# Tuning a minibinder against an ASCH domain

The starting design was a 70-residue minibinder that lay against its target with an extended N-terminal loop and two of its helices. The target was an ASCH domain-containing protein from a Nitrososphaeraceae archaeon. All structures and outcomes described here came from computation, and none from experiment.

Target sequence: MLDSKIPVLSIREPYATLIIEGKNDIELRNWKPPVWIKDFYIHVPTIADLKMCKEYDITSNIPKTIIGKALVVGVKEYTNSKDFAEDYQRHHSKSFWKYNSGFILDNVEKVEPPIENILGKPFFFFL

Starting binder: HDAFDFAEMSDAARISQRLFMKMVENPGEQDPEELLRLAKKDRGLARFVRQYAEYRGDADLLARVERILA

Modelled complex:
């Protein structure tokens, strides 16, 4: 059962799956999280990064679904392309021009069973 | 890796977006009466205001938003 005190974040596939599988521990945004947000539920929205899903052989078979939970343990600010590229194995993005913040994640857990039929919203949100 | 999967963004979602950005920029400077008016419109906004009040240690705001959520 979901904790109503924990916010939700929509993360496109394949990146949501990469986080759940422990292959990503940085989630990229062009905005900073409020400093008090710690735990959050990982939500798979309808929109996916289709090119990267093909590259990782990941299909988004469960849209509108909360699949896990993670903890924000820090925030990296990317101010140059070199620092961004050095973290490729942690975020799997080449789009430095698009992102300036990396949320450093820990304590990733699956939510079982997944919670379906959840519409995404921008930023962190509550159900 | 941002996502947008809503066919239509509600007024509450737009307000939440503005409130979120203001709080990130100026976490100690929000008008509590404005926050409470927003909290009455949407339970998601109320929960966000509760987290803000907890972070601030603002017992009065916390008590007031908890009444809205009750």
């Amino acid at each position: 059962m979901l904790d109503s005190k924990i916010p939700v974040l929509s993360i496109r596939e394949p990146y949501a799956t990469l986080i759940i599988e422990g292959k990503n521990d940085i989630e990229l945004r062009n905005w900073k999280p409020p400093v008090w947000i710690k735990d959050f539920y990982i939500h798979v929205p309808t929109i996916a990064d289709l090119k990267m899903c093909k590259e990782y052989d990941i299909t988004s078979n469960i849209p509108k679904t909360i699949i896990g939970k993670a903890l924000v343990v820090g925030v990296k600010e990317y101010t140059n392309s070199k620092d961004f590229a050095e973290d490729y194995q942690r975020h799997h993005s080449k789009s430095f021009w698009k992102y300036n913040s990396g949320f450093i994640l820990d304590n990733v857990e699956k939510v079982e069973p997944p919670i379906e039929n959840i519409l995404g919203k921008p930023f962190f949100f509550f159900l | 890796h941002d996502a947008f999967d809503f066919a239509e963004m509600s007024d509450a979602a737009r307000i939440s977006q503005r409130l979120f950005m203001k709080m990130v920029e100026n976490p100690g400077e929000q008008d509590p009466e404005e926050l409470l008016r927003l909290a009455k419109k949407d339970r998601g906004l109320a929960r966000f205001v509760r987290q803000y009040a907890e972070y601030r240690g603002d017992a009065d705001l916390l008590a007031r938003v908890e009444r809205i959520l009750a």

The binder's H1 sat among target Y15, E27 and L28, and the loop ran on past target R12, P45 and P122. From helix 1, binder F20 met target W31, P34, F123 and F124. Helix 3 covered target W36 and F126 and reached S4 and K5. Each candidate was compared with the parent sequence, meaning the best design up to that point.

## Candidate 1: position 51

Changing Q to S at position 51, in helix 3, was predicted to be advantageous. The glutamine had hydrogen-bonded to the backbone of target K5 and rested against target W36 and F126. Serine kept the F126 contact and hydrogen-bonded to W36, while binder E54 gained a salt bridge with target K5. A compact polar group may suit this spot beside the aromatic rings. This became the parent sequence.

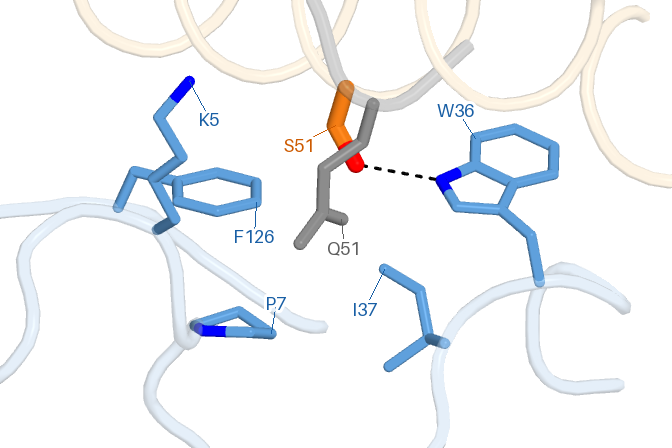
Q to S at position 51, with the old side chain gray, the new one orange, and target residues including K5, W36 and F126 blue. In every panel, a dashed line is a polar contact in that particular model; only those that persist from model to model count as bonds in the text.

## Candidate 2: position 27

P to V at position 27, in the loop after helix 1, was predicted to be damaging. The proline made no consistent contact in the parent, whereas valine reached target V35. Proline restricts the backbone, so losing that restraint may have cost more than the added contact returned. The mutation was dropped.

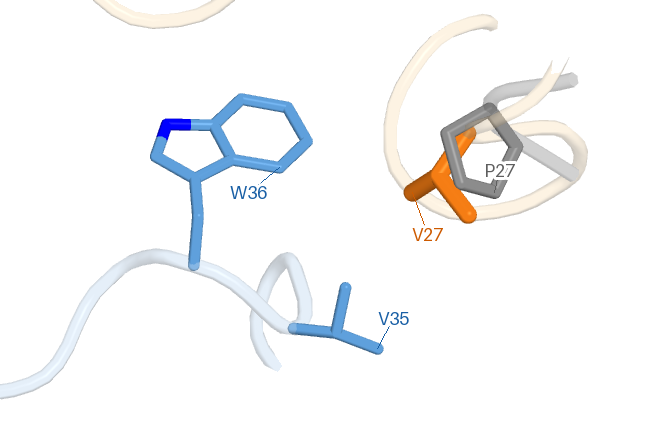
P to V at position 27, shown with target V35 and W36.

## Candidate 3: positions 4 and 21

Together, F to W at position 4 and M to I at position 21 were predicted to be tolerated, with no real gain. In the N-terminal loop, phenylalanine had spanned target G120, K121 and P122, but the larger tryptophan met only K121. In helix 1, isoleucine took over methionine's contact with target F123. Binder H1 gained a hydrogen bond to target E27, perhaps offsetting contacts lost by binder D2 and F6. The parent sequence stayed.

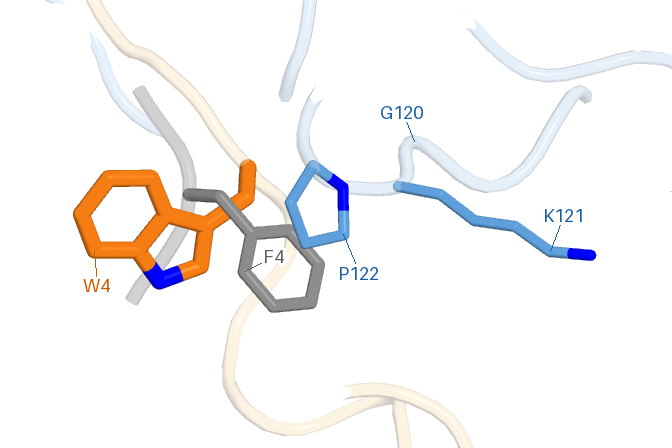
F to W at position 4, shown with target G120, K121 and P122.

## Candidate 4: positions 1 and 21

The pairing of H to F at position 1 with M to R at position 21 was predicted to be damaging. Histidine had nestled against target Y15, E27 and L28 within a network of hydrogen bonds, many involving backbone atoms. Phenylalanine lay against target K98 instead, and binder D2 lost its salt bridge to target R29. Arginine only grazed the hydrophobic target F123. Either mutation could have been responsible, and neither was kept.

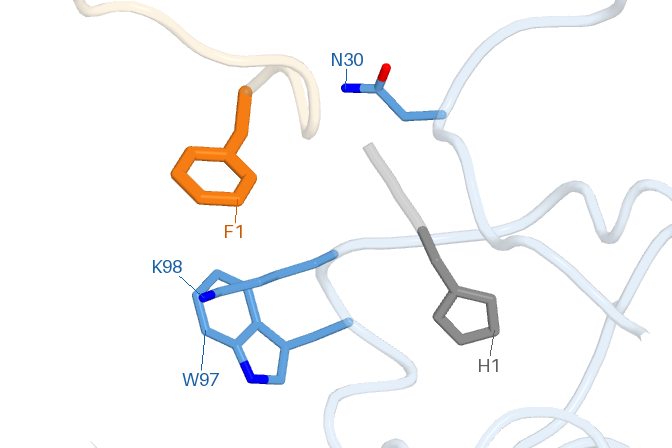
H to F at position 1, with the old binder overlaid on the new pose and target N30, W97 and K98 drawn.

## Candidate 5: position 48

Replacing F with A at position 48, in helix 3, was predicted to be tolerated. The ring had touched target P34, W36, F124 and F126, and alanine retained only F126. Such a well-surrounded ring would usually look essential, but evidently the modelled interface did not depend on it. With no gain, the parent sequence stood.

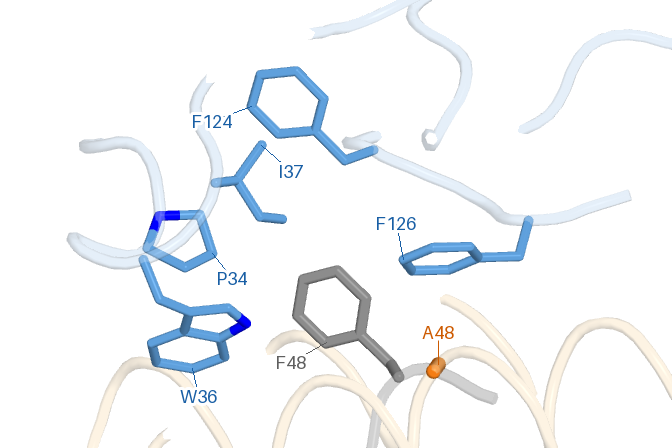
F to A at position 48, shown with target P34, W36, F124 and F126.

## Candidate 6: positions 6 and 48

F to L at position 6, combined with F to M at position 48, was predicted to be advantageous. Leucine gave up the loop's contact from that position to target P122, and methionine kept only target F126. Binder Y52 also left target W36. The gains lay elsewhere: binder R47 touched target S4, binder R50 hydrogen-bonded to the S4 backbone, and binder H1 bonded to target E27. The binder may have settled differently without the two rings, though neither mutation could be credited alone. Both entered the parent sequence.

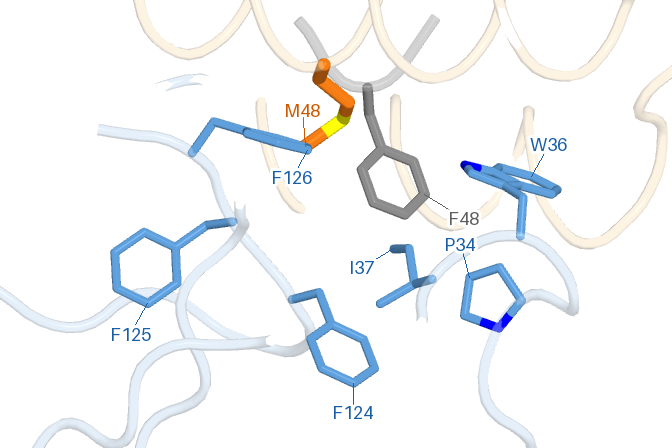
F to M at position 48, shown with target P34, W36, F124 and F126.

## Candidate 7: position 9

The mutation of M to P at position 9, in the loop leading to helix 1, was predicted to be damaging. Methionine had rested on target P122, and proline found no lasting partner. New hydrogen bonds from binder D5 to target T46 did not compensate. Lost hydrophobic reach or a stiffer backbone could explain this. Methionine was retained.

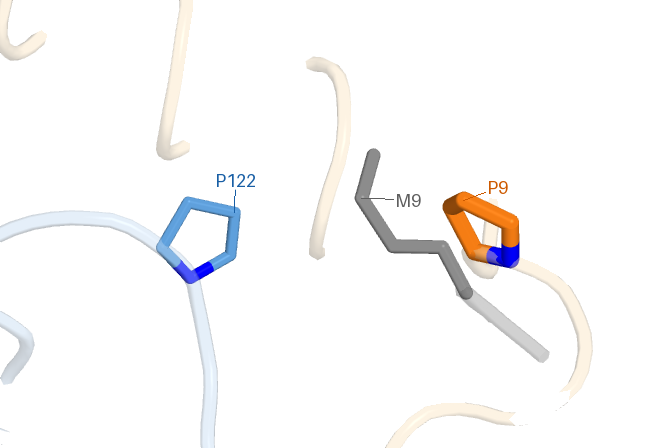
M to P at position 9, shown with target P122.

## Candidate 8: positions 3 and 42

A to S at position 3 and D to V at position 42 were together predicted to be severely damaging. Serine preserved alanine's contacts with target R12 and P45 and added I47. The aspartate, just before helix 3, had only brushed target K121, and valine made no persistent contact. Despite some gains elsewhere, binder F20 lost target W31 and P34, and binder Q17 lost target P122, suggesting that helix 1 had shifted. This candidate could not separate the two mutations, and both were discarded.

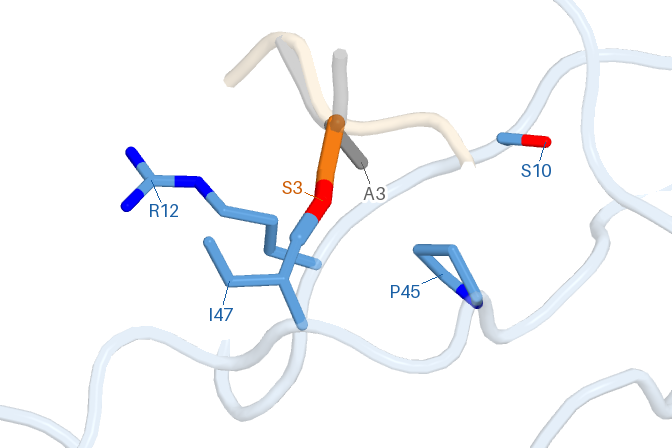
A to S at position 3, shown with target R12, P45 and I47.

## Candidate 9: positions 23 and 51

Introducing M to V at position 23 along with S to H at position 51 was predicted to be damaging. Valine, in helix 1, still touched target W36. Histidine contacted target W36 and F126 and hydrogen-bonded to the W36 backbone, but binder R50 lost its bond to the target S4 backbone. Valine's poor helix propensity and histidine's bulk were both plausible causes. The parent sequence was unchanged.

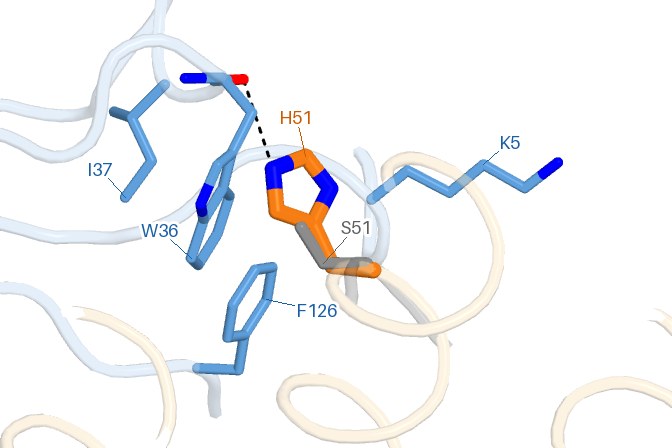
S to H at position 51, shown with target K5, W36 and F126.

## Candidate 10: position 17

In helix 1, Q to L at position 17 was predicted to be damaging. Glutamine had touched target P122 and F123, and leucine kept only F123. Binder M21 and Y52 gained contacts, but binder F20 lost target F124, and binder H1 lost target Y99 and a hydrogen bond to E27. A branched side chain may have fitted awkwardly here, even beside a hydrophobic partner. Leucine was not adopted.

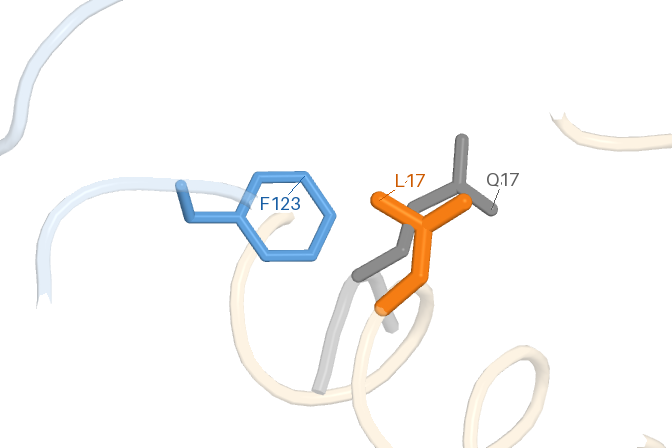
Q to L at position 17, with the old binder overlaid on the new pose and target F123 drawn.

## Candidate 11: position 23

M to L at position 23 was predicted to be strongly advantageous. Both side chains lay against target W36, and binder Y52 now returned to that tryptophan, while binder H1 lost target Y99 and a hydrogen bond to E27. Leucine favors helices and is less flexible than methionine, so it may have steadied the surface facing W36. The contacts alone did not explain so large a gain. This became the parent sequence.

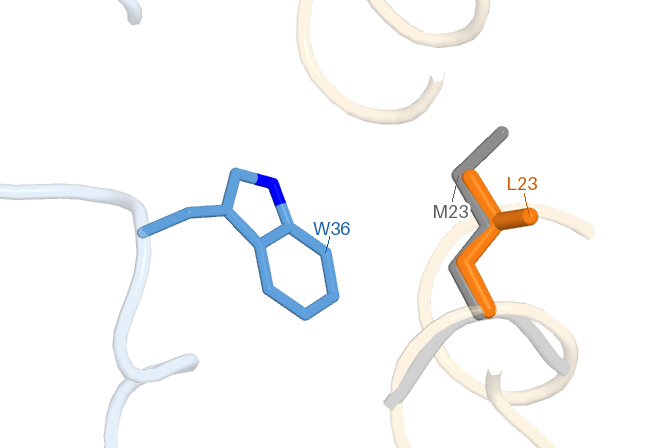
M to L at position 23, shown with target W36.

## Candidate 12: position 17

Exchanging Q for G at position 17 was predicted to be advantageous. Glutamine's contacts with target P122 and F123 dwindled to a faint touch, and nothing new appeared. Taken with the leucine result, this suggested that clearance for those target residues mattered more than contact with them, although glycine usually costs a helix some stability. The mutation was carried forward.

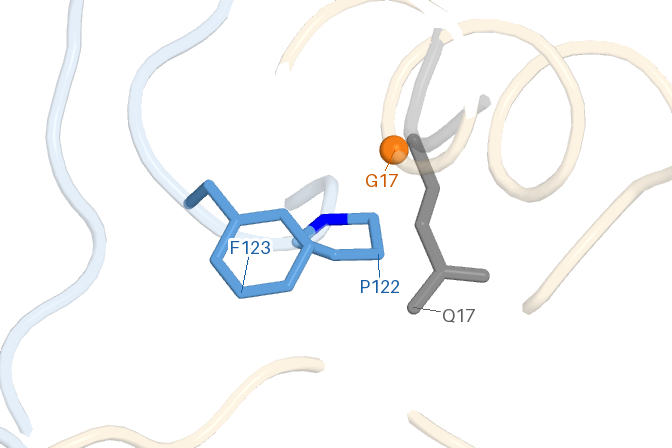
Q to G at position 17, shown with target P122 and F123.

## Candidate 13: position 51

S to N at position 51 was predicted to be tolerated. Asparagine reproduced serine's hydrogen bond to target W36 and its contact with F126, and binder V24 also reached W36. Either short polar residue seemed able to do the job, and serine stayed.

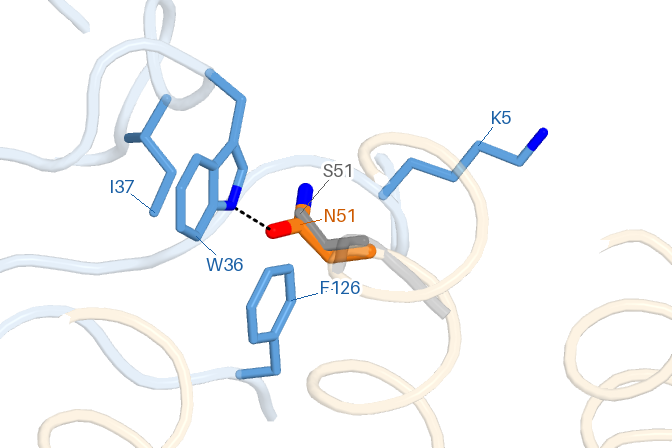
S to N at position 51, shown with target K5, W36 and F126.

## Candidate 14: position 43

Near the start of helix 3, R to I at position 43 was predicted to be neutral. Both residues only skimmed target L127, although binder R47 gained a contact there. The position appeared peripheral, and the parent sequence kept its arginine.

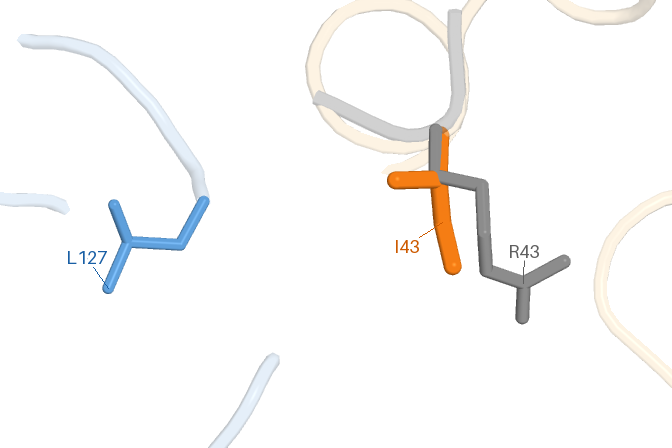
R to I at position 43, shown with target L127.

## Candidate 15: position 54

The charge reversal E to K at position 54, in helix 3, was predicted to be tolerated. The salt bridge with target K5 gave way to two nearby positive charges, and binder R50 lost its contact with K5. Solvent may have screened these flexible side chains, leaving the salt bridge worth little. Glutamate remained.

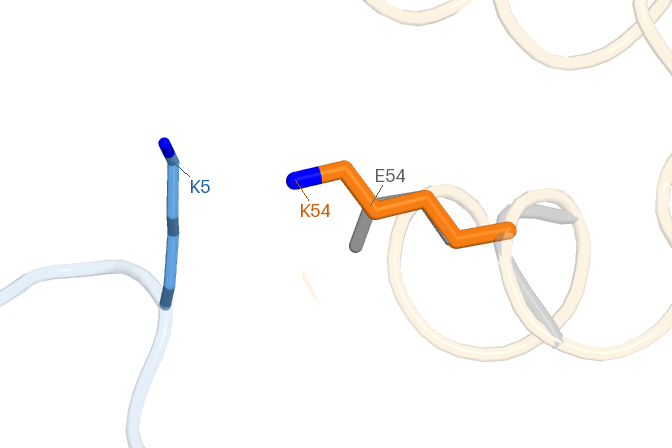
E to K at position 54, shown with target K5.

## Candidate 16: position 6

L to I at position 6 was predicted to make no appreciable difference. Leucine had scarcely reached target I47, and isoleucine had no regular partner, so this loop position had little to lose. The mutation was not kept.

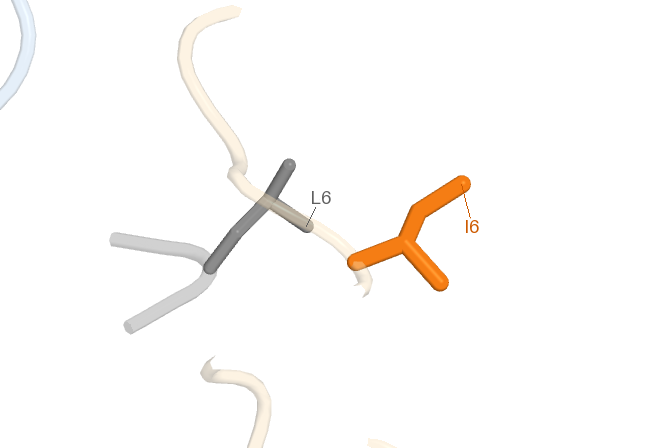
L to I at position 6, with the old binder overlaid on the new pose and no target residue near enough to draw.

## Candidate 17: position 2

Substituting D with Q at position 2 was predicted to be tolerated. Aspartate had lain against target R29, whereas the glutamine residue hydrogen-bonded through its backbone to target R12. A negative charge seemed dispensable despite the neighboring arginines. The parent sequence stood.

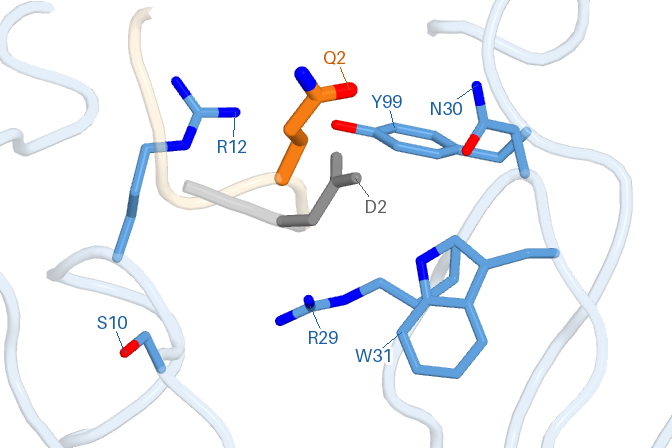
D to Q at position 2, shown with target residues including R12 and R29.

## Candidate 18: position 3

On its own, A to S at position 3 was predicted to be tolerated, with serine touching target R12 and P45 just as alanine had. That pointed to D to V at position 42, or the combination, as the problem in candidate 8, although the parent sequence had since changed. Alanine was retained.

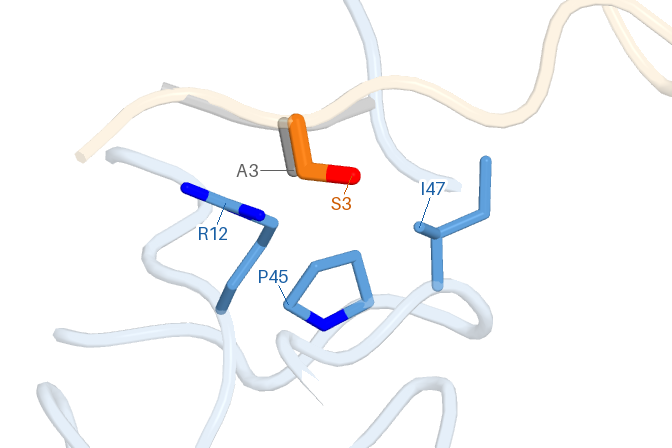
A to S at position 3, shown with target R12, P45 and I47.

## What the predictions favor

The best design was candidate 12, which carried L6, G17, L23, M48 and S51. It was predicted to be far better than the start, with a confidently modelled interface.

Final binder: HDAFDLAEMSDAARISGRLFMKLVENPGEQDPEELLRLAKKDRGLARMVRSYAEYRGDADLLARVERILA

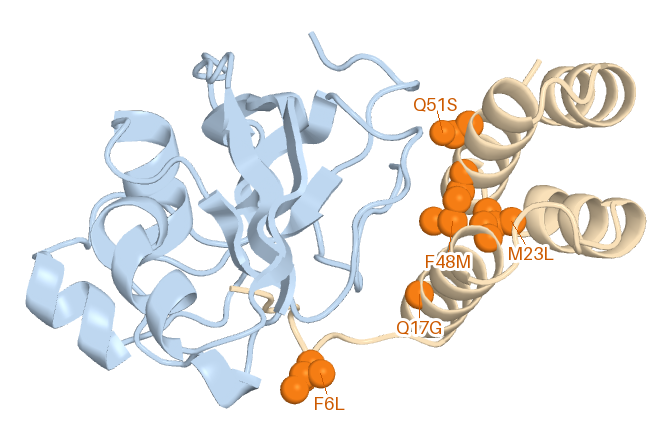
The whole final complex, with the target pale blue, the binder pale orange and the side chains that differ from the start as orange spheres.

The predictions favored a hydrophobic helical face over the target's aromatic patch. Binder F20 covered target W31, P34, F123 and F124, flanked by binder M21 and V24, while binder Y52 and Y55 met target W36. Leucine at position 23 gave the largest gain, although its own contact with W36 was not evident in the final model. Position 17 did best with glycine, position 51 with a short polar side chain that could hydrogen-bond to target W36, and position 48 needed no aromatic ring.

Around that patch, binder H1 held the N-terminal loop against target E27 and L28, binder M9 rested on target P122, and binder R47 and R50 hydrogen-bonded to the target's two ends. Charge mattered little at binder positions 2, 43 and 54.

The predictions argued against leucine at position 17, proline at position 9 and valine in place of binder P27. Less certainly, because they came in pairs, they cautioned against replacing binder H1 or D42, and against arginine at 21, valine at 23 or histidine at 51. Throughout, good fit appeared to matter more than added contact.